# Tuning a three-helix minibinder against a DUF3299 domain

The target is a DUF3299 domain-containing protein from Reichenbachiellaceae, a member of a family named for its unknown function; the sequence used here may be just one domain of it. The binder is a 69-residue minibinder.

Target sequence: MLAIFLSLLFIPQLSGWELLSSVEIVMGYDDFMSAEVEQPKFSEQLKLREGKELTLEGFIIPLQQESDQDYFVLSRFPYQSCFFCGAAGPETVVEVYSDRQFRFTDERVRVTGKLRLNDDNPLHLFYILEDCQVTKLD

Starting binder sequence: PVYRWYPVMLRILEYQVEGFVEKTEDEEEKEMLKELAELAKEKLESGDKEDIKEAEEIMEMLKEFLKNN

Modelled complex:
């Protein structure tokens, strides 16, 4: 009993970008697009983490021109190598919502927020972090 | 494949067009880029399938221009 319990404590759990990479991309017919499209199938690990804090480090891709900088994309990779340039998958980007203003930087940042999974709103990415705190990394 | 995140991608392109417009001296180029970005936005907002395809084409043109400049 104790030995079995201790063995379970050593089973690695995914975190950060590795957790987000556990999504399965499946083809499914979409009535609006009248085509087979790539859709997320979220893993059980992802479903268990929804609503909980997740910390990611990455690069800001800005979405806003105004002085209010509380909504942006965080990318695992620099823009030149990112998802939107066609070099990485959709599991490598998240939308970030923060209550505080944050000045843009092209340096790496650390973001901590509540994970939300999106498989039903086509206007948003697969992953959303809400109530985020953002810190510049050196 | 057609991706669900076209509106997010367009916001990224709009930001990058603004950055390029601020540094370029070619007024015709500035106006063309602004008009293409606005047209793509209008096409996406209509929700019509054919307009969405046209918006995708415009966004690819913008991406290619920004990549080469």
């Amino acid at each position: 009993m104790l030995a079995i319990f201790l063995s379970l404590l050593f089973i690695p759990q995914l975190s950060g970008w590795e957790l987000l990479s556990s999504v399965e991309i499946v083809m499914g017919y979409d009535d609006f697009m009248s085509a087979e499209v790539e859709q997320p199938k979220f893993s059980e690990q992802l479903k268990l983490r929804e609503g909980k804090e997740l910390t990611l480090e990455g690069f800001i891709i800005p979405l806003q021109q105004e002085s209010d900088q509380d909504y942006f994309v965080l990318s695992r990779f620099p823009y030149q190598s990112c998802f939107f340039c066609g070099a990485a998958g959709p599991e490598t980007v998240v939308e970030v919502y923060s209550d505080r203003q944050f000045r843009f930087t092209d340096e790496r940042v650390r973001v901590t927020g509540k994970l939300r999974l999106n498989d039903d709103n086509p206007l948003h990415l697969f992953y959303i972090l809400e109530d985020c705190q953002v810190t510049k990394l050196d | 494949p057609v991706y669900r995140w076209y509106p997010v991608m367009l916001r990224i392109l709009e930001y990058q067009v603004e950055g390029f417009v601020e540094k370029t001296e070619d007024e015709e180029e500035k106006e063309m880029l602004k008009e293409l970005a606005e047209l793509a936005k209008e096409k996406l907002e209509s929700g019509d399938k054919e307009d969405i395809k046209e918006a995708e084409e415009i966004m690819e043109m913008l991406k290619e221009f920004l990549k080469n400049n």

The site on the target is a largely greasy surface with polar edges. Phe83 and Phe84 sit on a helix, while strands supply Ser34, Glu38, Pro40, Ile61, Tyr71, Val73 and Glu95. Loops complete it, with Phe32 and Met33 on one side, Leu63 to Gln65 on another, and the stretch from Asn118 to Phe126 on a third. The starting binder meets this surface with its N-terminal loop, much of helix 1 and a few residues of helix 3.

Every structure and every better-or-worse call below comes from computation, not from a bench measurement. Whether any of these designs really binds is unknown. Substitutions are made in pairs on the current lead, so each outcome belongs to the pair, and the reasons offered are inferences.

## Trial 1: isoleucine 12 to valine, glutamate 18 to glutamine

Both positions are on the binder's helix 1. The pair is predicted to be strongly beneficial, and both substitutions are carried forward. Isoleucine 12 packs against the target's Ile61, Leu63, Tyr79 and Phe84; the smaller valine keeps only Ile61 and Phe84. Glutamate 18 packs on the target's Gln65, which glutamine 18 touches only lightly. Binder valine 8 picks up Leu63, while binder glutamine 16 gives up a hydrogen bond to Tyr79. The contacts thin out overall, so they don't explain the gain.

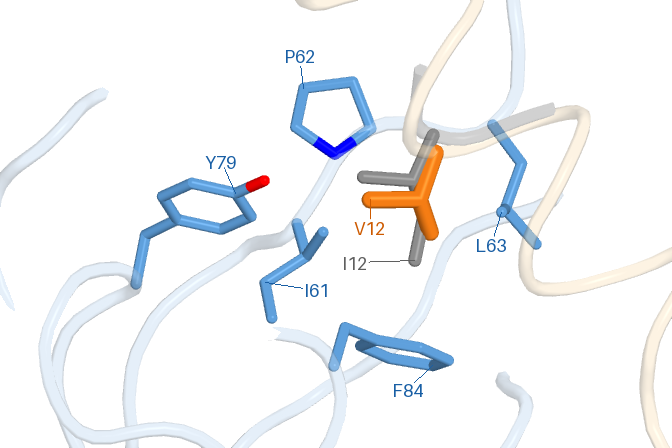
Isoleucine 12 to valine, with the old side chain in gray, the new one in orange and target residues Ile61, Leu63, Tyr79 and Phe84 among those in blue. Throughout, dashed lines are the polar contacts of just the one model drawn; the text goes by what most predictions agree on, which may be fewer bonds.

## Trial 2: tryptophan 5 to glycine, tyrosine 6 to leucine

Position 5 is in the N-terminal loop and position 6 starts helix 1. Together the changes are predicted to be plainly advantageous, and they join the current lead. Tryptophan 5 packs on the target's Phe83, Pro90, Leu125 and Phe126. Glycine 5 has no side chain to do that, but its backbone hydrogen-bonds with the backbone of Pro122. Tyrosine 6 grazes Met33, whereas leucine 6 packs on it, a sensible match of two nonpolar side chains. Nearby, binder arginine 4 gains packing on Pro40 and a hydrogen bond to the backbone of Asn118. Binder valine 8 swaps Phe84 for Glu95.

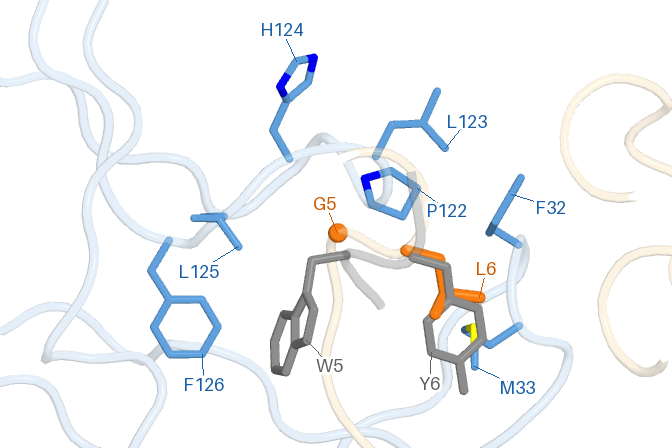
Tryptophan 5 to glycine and tyrosine 6 to leucine, shown with target residues Met33, Pro122, Leu125 and Phe126 among others.

## Trial 3: valine 8 to proline, arginine 11 to glutamate

These two helix 1 substitutions are predicted to be deleterious, so the current lead stands. Valine 8 packs on the target's Leu63, Glu95 and Leu125, and proline 8 holds only Leu125. Arginine 11 packs on Leu63 and Tyr71 and hydrogen-bonds to the backbone of Leu63. Glutamate 11 retains the Leu63 packing alone. The lost hydrogen bond probably contributes, though binder arginine 4 also loses its bond to the backbone of Asn118. New contacts from valine 2 to Phe83 and Pro90 don't make up for this.

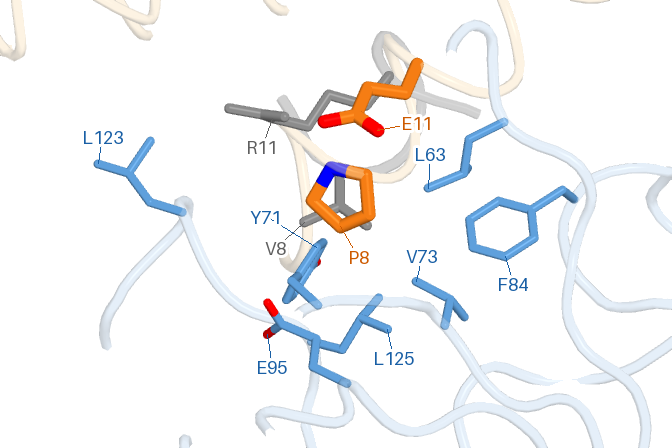
Valine 8 to proline and arginine 11 to glutamate, with target residues Leu63, Tyr71, Glu95 and Leu125 among those drawn.

## Trial 4: methionine 9 to glutamine, arginine 11 to phenylalanine

Again both changes fall on helix 1, and the pair is predicted to be severely damaging; neither is kept. Methionine 9 packs on the target's Phe84. Glutamine 9 reaches both Phe83 and Phe84, but a polar side chain is likely a poorer partner for two aromatic rings. Phenylalanine 11 still packs on Leu63 and forms a backbone-to-backbone hydrogen bond with Gln64, yet it gives up Tyr71 and arginine's bond to the Leu63 backbone. Binder arginine 4 also shifts, losing Pro40 and its bonds to the backbones of Asn118 and Asn121 while gaining one to that of Asp119.

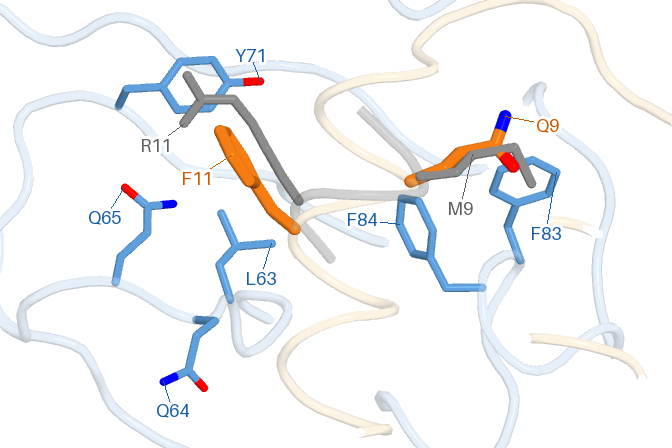
Arginine 11 to phenylalanine and methionine 9 to glutamine, with target residues Leu63, Gln64, Tyr71, Phe83 and Phe84 among those drawn.

## Trial 5: arginine 4 to proline, leucine 44 to tyrosine

One change is in the N-terminal loop, the other on helix 2. The combination is predicted to be highly deleterious, leaving the current lead in place. Arginine 4 packs on the target's Pro40 and Asp119 and hydrogen-bonds to the backbones of Asn118 and Asn121. Proline 4 packs on Phe83 and Phe126 instead, and its side chain cannot form those hydrogen bonds, a likely part of the cost. Leucine 44 has no steady target contact, and tyrosine 44 merely brushes Leu123. Binder tyrosine 3 also loses Glu38.

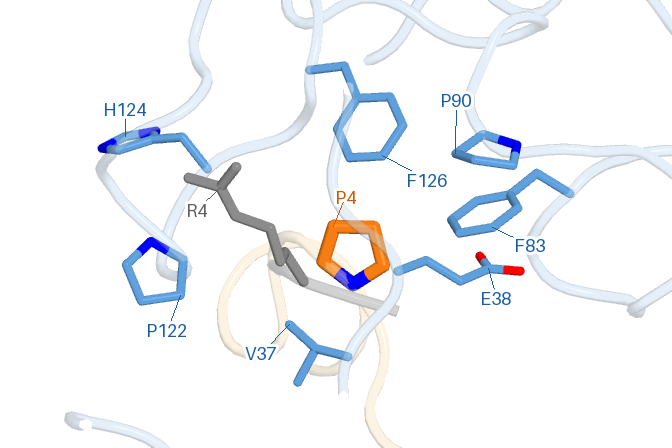
Arginine 4 to proline, with target residues Glu38, Phe83, Pro122 and Phe126 among those drawn.

## Trial 6: arginine 4 to glutamate, glutamate 14 to tryptophan

Here a loop residue reverses its charge and a helix 1 residue becomes a large aromatic. The pair is predicted to be very damaging and is dropped. In the current lead, arginine 4 holds Pro40, Asp119 and the backbones of Asn118 and Asn121, while glutamate 14 lightly touches the target's Gln65. With both substitutions, the model no longer places the binder reliably, so there are no new contacts worth reading. Glutamate 4 would bring negative charge toward Asp119, which may be part of the problem.

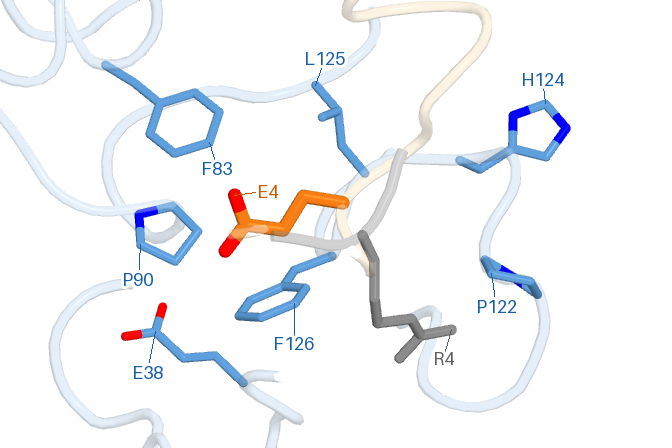
Arginine 4 to glutamate, with target residues Glu38, Pro122, His124 and Phe126 among those drawn.

## Trial 7: proline 1 to lysine, leucine 6 to phenylalanine

The first residue of the loop and the first of helix 1 change together, and the result is predicted to be deleterious. The current lead keeps proline and leucine. Proline 1 has no steady contact, and lysine 1 only skims the target's Glu38. Phenylalanine 6 packs on Met33 just as leucine 6 does. The local contacts therefore don't account for the drop. The visible losses are elsewhere: binder tyrosine 3 leaves Glu38, and binder arginine 11 leaves Tyr71.

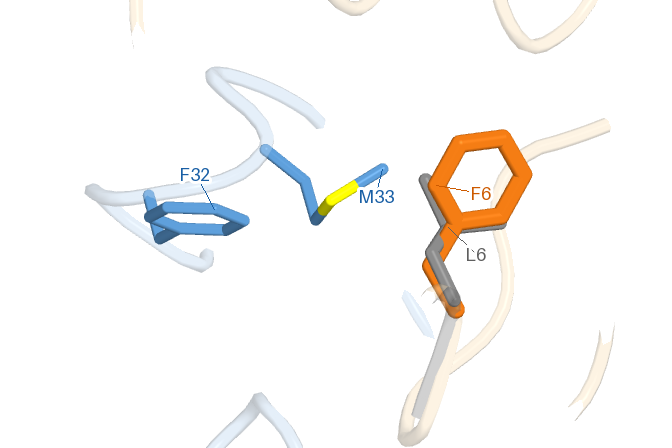
Leucine 6 to phenylalanine, beside target residues Phe32 and Met33.

## Trial 8: proline 1 to histidine, glutamate 56 to methionine

This pair, at the N-terminus and on helix 3, is predicted to be neutral, and the current lead is retained. Histidine 1 packs on and hydrogen-bonds to the target's Glu38, where proline 1 has no steady partner. Methionine 56 packs on Met33, as glutamate 56 does. Binder tyrosine 3 gains a hydrogen bond to Glu38, but arginine 4 loses its bond to the Asn121 backbone and arginine 11 loses Tyr71. Gains and losses may simply offset each other.

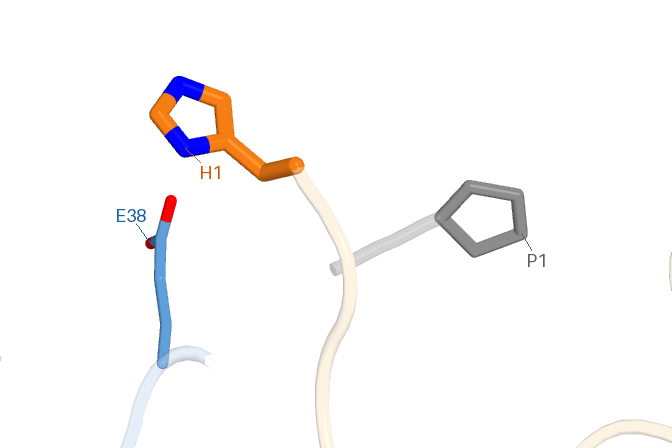
Proline 1 to histidine near target residue Glu38, with the old binder laid onto the new pose.

## Trial 9: arginine 4 to lysine, leucine 6 to phenylalanine

With these loop and helix 1 changes, the design is predicted to be far worse off, a strongly deleterious result, and neither enters the current lead. Lysine 4 packs only on the target's Phe126, abandoning Pro40, Asp119 and the backbone hydrogen bonds of arginine 4. Since lysine is also positively charged, charge alone appears insufficient at this position. Phenylalanine 6 slips from Met33 to a faint touch on Pro122. Binder tyrosine 3 loses Phe83, and binder lysine 49 loses Ser34.

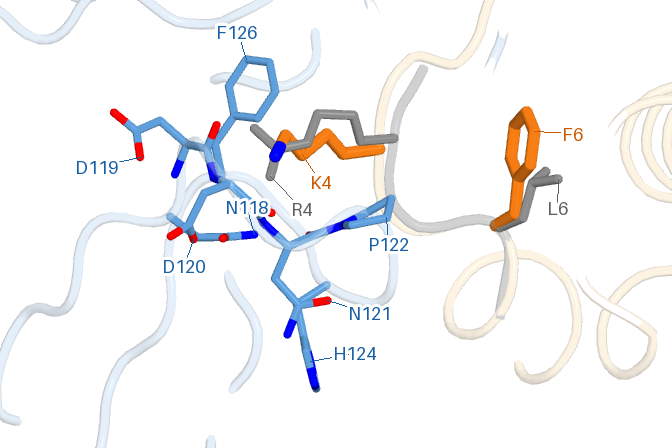
Arginine 4 to lysine and leucine 6 to phenylalanine, with target residues Asn118, Asp119, Asn121, Pro122 and Phe126 among those drawn.

## Trial 10: glutamate 14 to aspartate, glutamine 16 to leucine

Two modest-looking helix 1 changes are predicted to be severely deleterious as a pair, so the current lead is unchanged. Aspartate 14 touches the target's Gln65 as lightly as glutamate 14 does, and leucine 16 packs on Tyr79 just like glutamine 16. Nothing at the two sites explains so large a fall. Contacts do disappear around them: tyrosine 3 from Glu38, arginine 11 from Tyr71 and glutamine 18 from Gln65.

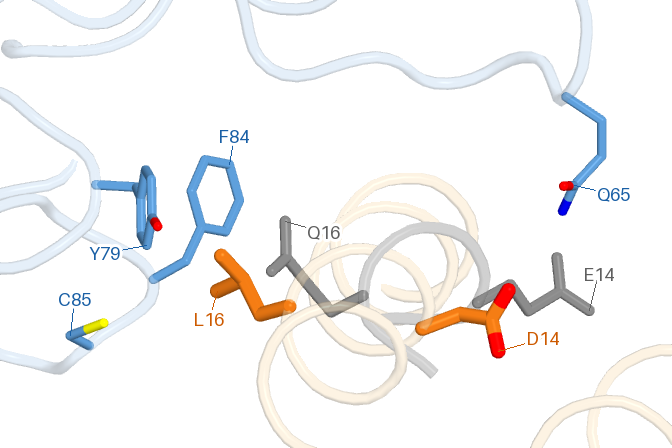
Glutamine 16 to leucine and glutamate 14 to aspartate, with target residues Gln65, Tyr79 and Phe84 among those drawn.

## Trial 11: leucine 44 to tyrosine, lysine 49 to asparagine

Helix 2 and helix 3 each take one change, and the pair is predicted to be highly damaging; both positions stay as they were. Tyrosine 44 brushes the target's Leu123, where leucine 44 has no steady contact. Asparagine 49 hydrogen-bonds to Ser34, on which lysine 49 packs. Binder lysine 63 even gains a hydrogen bond to the backbone of Phe84. Against that, tyrosine 3 loses Glu38 and Phe83, and leucine 6 loses Met33. Why the pair disturbs those distant contacts isn't clear.

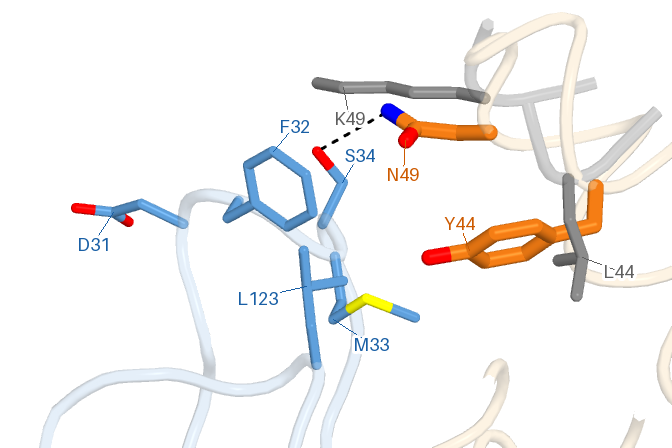
Lysine 49 to asparagine and leucine 44 to tyrosine, with target residues Phe32, Met33, Ser34 and Leu123 among those drawn.

## Trial 12: tyrosine 3 to glutamate, glutamine 16 to leucine

The loop change and the helix 1 change are together predicted to be strongly deleterious, and the current lead holds. Tyrosine 3 packs on the target's Glu38 and Phe83; glutamate 3 only grazes Phe83. Placing a negative side chain near Glu38 plausibly invites repulsion. Leucine 16 again packs on Tyr79 as glutamine does. Some contacts appear, including a backbone hydrogen bond between binder valine 2 and Glu36, but glutamine 18 loses Gln65.

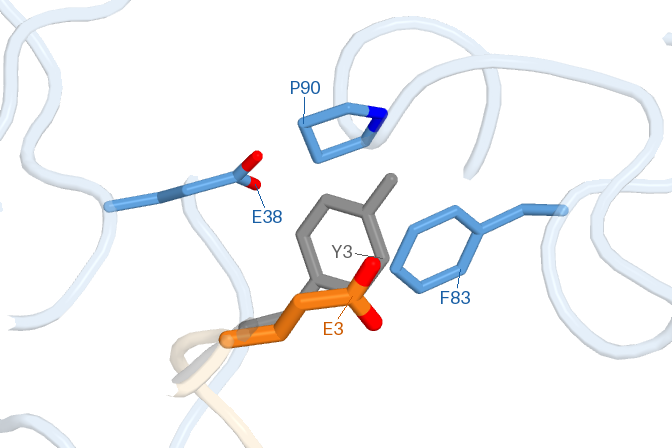
Tyrosine 3 to glutamate, with target residues Glu38, Phe83 and Pro90 drawn.

## Trial 13: arginine 4 to glutamate, valine 8 to arginine

One substitution puts a negative charge in the loop, the other a positive charge on helix 1. The pair is predicted to be severely damaging and is not adopted. The current lead has arginine 4 on Pro40, Asp119 and the loop backbone, with valine 8 packed on Leu63, Glu95 and Leu125. In the variant, the binder's placement is too uncertain to read contacts from. A charged arginine 8 is probably a poor replacement for valine beside two target leucines.

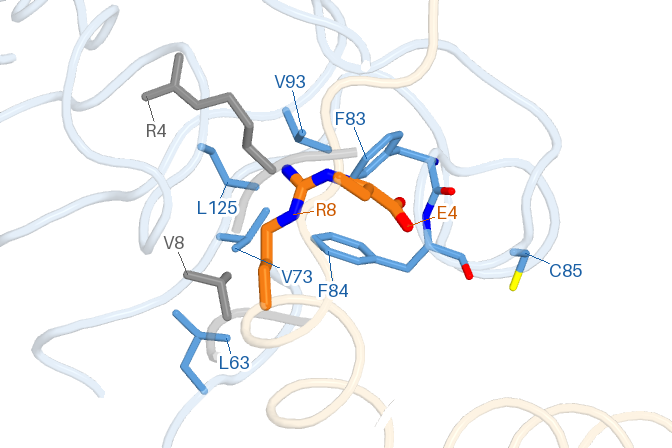
Arginine 4 to glutamate and valine 8 to arginine, with the variant laid onto the earlier design's pose and target residues Leu63, Phe84 and Leu125 among those drawn.

## Trial 14: leucine 6 to asparagine, glutamine 18 to arginine

On helix 1, these changes are predicted to be strongly deleterious, and the current lead keeps leucine and glutamine. Leucine 6 packs on the target's Met33, but asparagine 6 only skims Pro122; a polar side chain has little to offer a methionine. Arginine 18 keeps its packing on Gln65 and adds a hydrogen bond to it. Binder lysines 49 and 53 move onto Met33, while arginine 4 loses its hydrogen bonds to the backbones of Asn118 and Asn121.

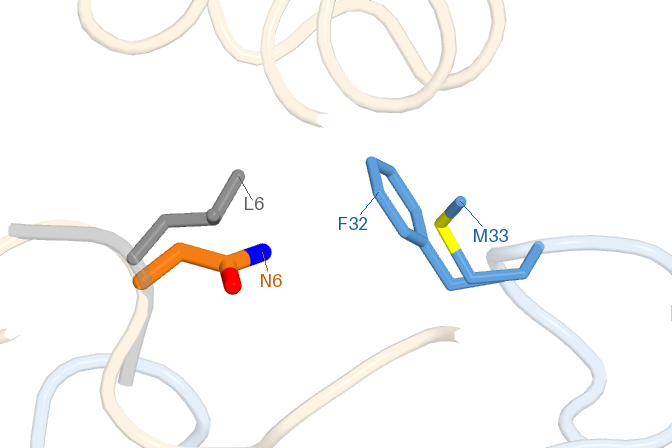
Leucine 6 to asparagine, beside target residues Phe32 and Met33.

## Trial 15: tyrosine 3 to lysine, glutamine 18 to serine

This loop and helix 1 pair is predicted to be tolerated, with essentially no change, so the current lead remains. Lysine 3 keeps tyrosine's packing on the target's Phe83 but not on Glu38. Serine 18 replaces packing on Gln65 with a hydrogen bond to it, and binder arginine 4 adds Pro122. Unlike glutamate, lysine brings no negative charge near Glu38, which may be why it is accommodated.

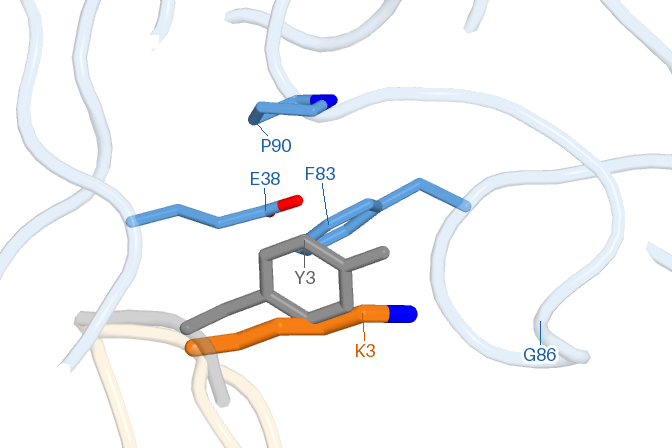
Tyrosine 3 to lysine, with target residues Glu38, Phe83 and Pro90 among those drawn.

## Trial 16: arginine 4 to leucine, valine 8 to phenylalanine

Two larger greasy surfaces, one in the loop and one on helix 1, are predicted to be highly deleterious together. The current lead is not altered. Leucine 4 packs on the target's Pro40, Asp119, Asn121 and Phe126, and phenylalanine 8 spreads over Tyr71, Val73, Phe84, Glu95 and Leu125. The added packing doesn't rescue the design. Leucine cannot make arginine's hydrogen bonds to the Asn118 and Asn121 backbones, a plausible share of the loss. Tyrosine 3 and leucine 6 also leave Glu38, Phe83 and Met33.

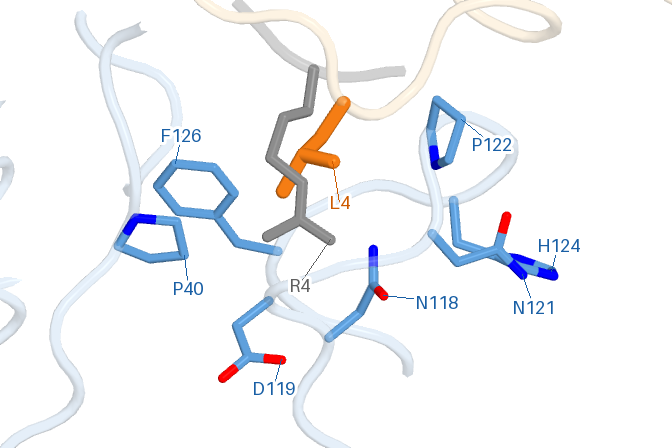
Arginine 4 to leucine, with target residues Pro40, Asn118, Asp119, Asn121 and Phe126 among those drawn.

## Trial 17: arginine 11 to methionine, valine 12 to phenylalanine

These neighboring helix 1 changes are predicted to be deleterious, and the current lead carries on without them. Methionine 11 still packs on the target's Leu63 and Tyr71 but cannot supply arginine's hydrogen bond to the Leu63 backbone, perhaps a factor here. Phenylalanine 12 extends valine's contacts with Ile61 and Phe84 to Pro62 and Tyr79. Glutamine 16 gains a hydrogen bond to Tyr79, and tyrosine 3 loses Glu38.

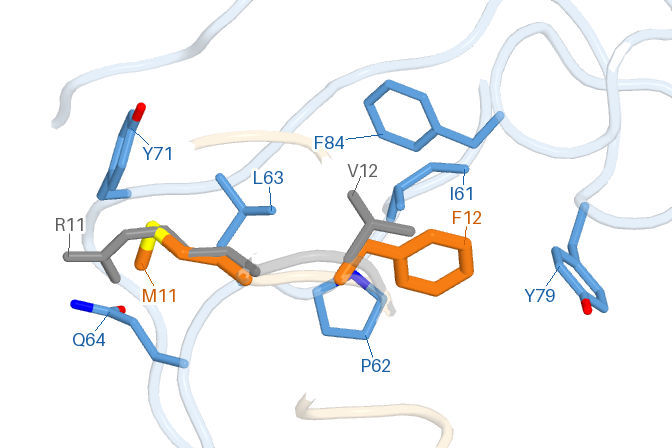
Valine 12 to phenylalanine and arginine 11 to methionine, with target residues Ile61, Leu63, Tyr71, Tyr79 and Phe84 among those drawn.

## Trial 18: arginine 4 to histidine, tyrosine 15 to phenylalanine

The loop and helix 1 substitutions are predicted to be damaging in combination, and neither is taken up. Histidine 4 packs on the target's Pro122 and Phe126 and hydrogen-bonds to the backbone of His124, exchanging one set of loop contacts for another. Phenylalanine 15 packs on Pro62 and Gln65 exactly as tyrosine 15 does. Losses at tyrosine 3, leucine 6 and glutamine 18 suggest a less settled fit, though their cause isn't evident.

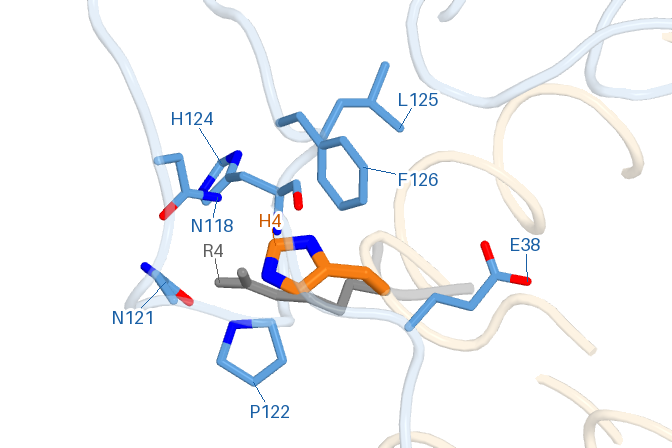
Arginine 4 to histidine, with target residues Asn118, Asn121, Pro122, His124 and Phe126 among those drawn.

## Trial 19: arginine 4 to valine, lysine 49 to asparagine

Pairing a loop change with one on helix 3 is predicted to be deleterious, so the current lead stays put. Valine 4 packs only on the target's Phe126; being nonpolar, it cannot replace arginine's hydrogen bonds. Asparagine 49 keeps lysine's packing on Ser34 and adds a hydrogen bond. Binder arginine 11 loses its bond to the Leu63 backbone.

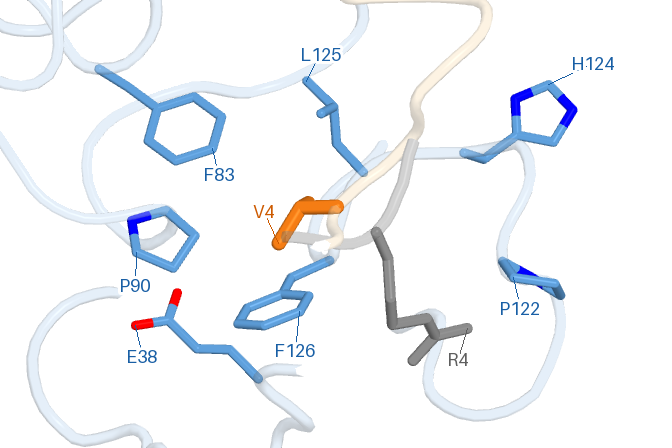
Arginine 4 to valine, with target residues Glu38, Phe83, Pro122 and Phe126 among those drawn.

## The final design

The overall best is the design from trial 2. It differs from the start by isoleucine 12 to valine, glutamate 18 to glutamine, tryptophan 5 to glycine and tyrosine 6 to leucine. It is predicted to be far better than the start, with a confidently modelled interface.

Final binder sequence: PVYRGLPVMLRVLEYQVQGFVEKTEDEEEKEMLKELAELAKEKLESGDKEDIKEAEEIMEMLKEFLKNN

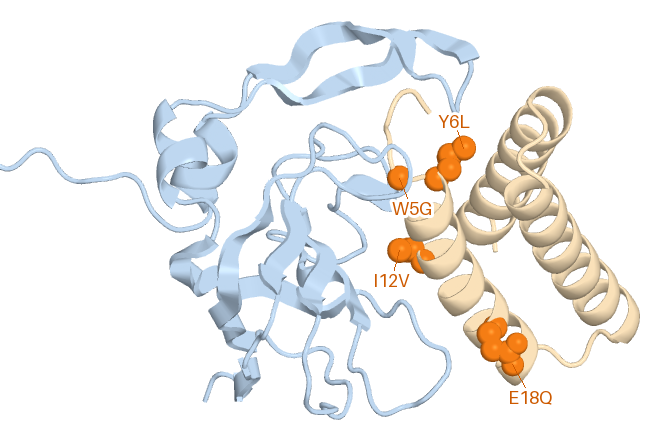
The whole final complex, with the target in pale blue, the binder in pale orange and the side chains that differ from the start as orange spheres.

## What this target wants from a binder

The predictions favor arginine at position 4, where it reaches Pro40, Asp119 and the backbones of Asn118 and Asn121. Proline, glutamate, lysine, leucine, histidine and valine all accompany a worse outcome. Each has a partner substitution, so the evidence is consistent rather than isolated. Arginine is likewise favored at position 11, beside Leu63 and Tyr71, over glutamate, phenylalanine and methionine.

Along helix 1, the predictions favor modest nonpolar side chains: leucine 6 on Met33, valine 8 by Leu63 and Leu125, methionine 9 on Phe84, and valine 12 on Ile61 and Phe84. Larger isn't reliably better, since phenylalanine at 6, 8 or 12 appears only in losing pairs. Polar or charged replacements at 6, 8 and 9 fare no better. Glycine 5 comes with a gain, but only alongside leucine 6.

The edges look more forgiving. Position 3 seems to accept tyrosine or lysine near Glu38 and Phe83, while glutamate is best avoided. Serine at 18 and histidine at 1 each sit in a neutral pair. Glutamine 16 is worth keeping by Tyr79, because both pairs containing leucine there do badly, for reasons the contacts don't reveal. Asparagine 49 and tyrosine 44 remain unresolved, as neither is tested alone. The broader lesson is that added contacts don't guarantee a better prediction: keeping the arginine hydrogen bonds and a compact greasy face looks like the safer course.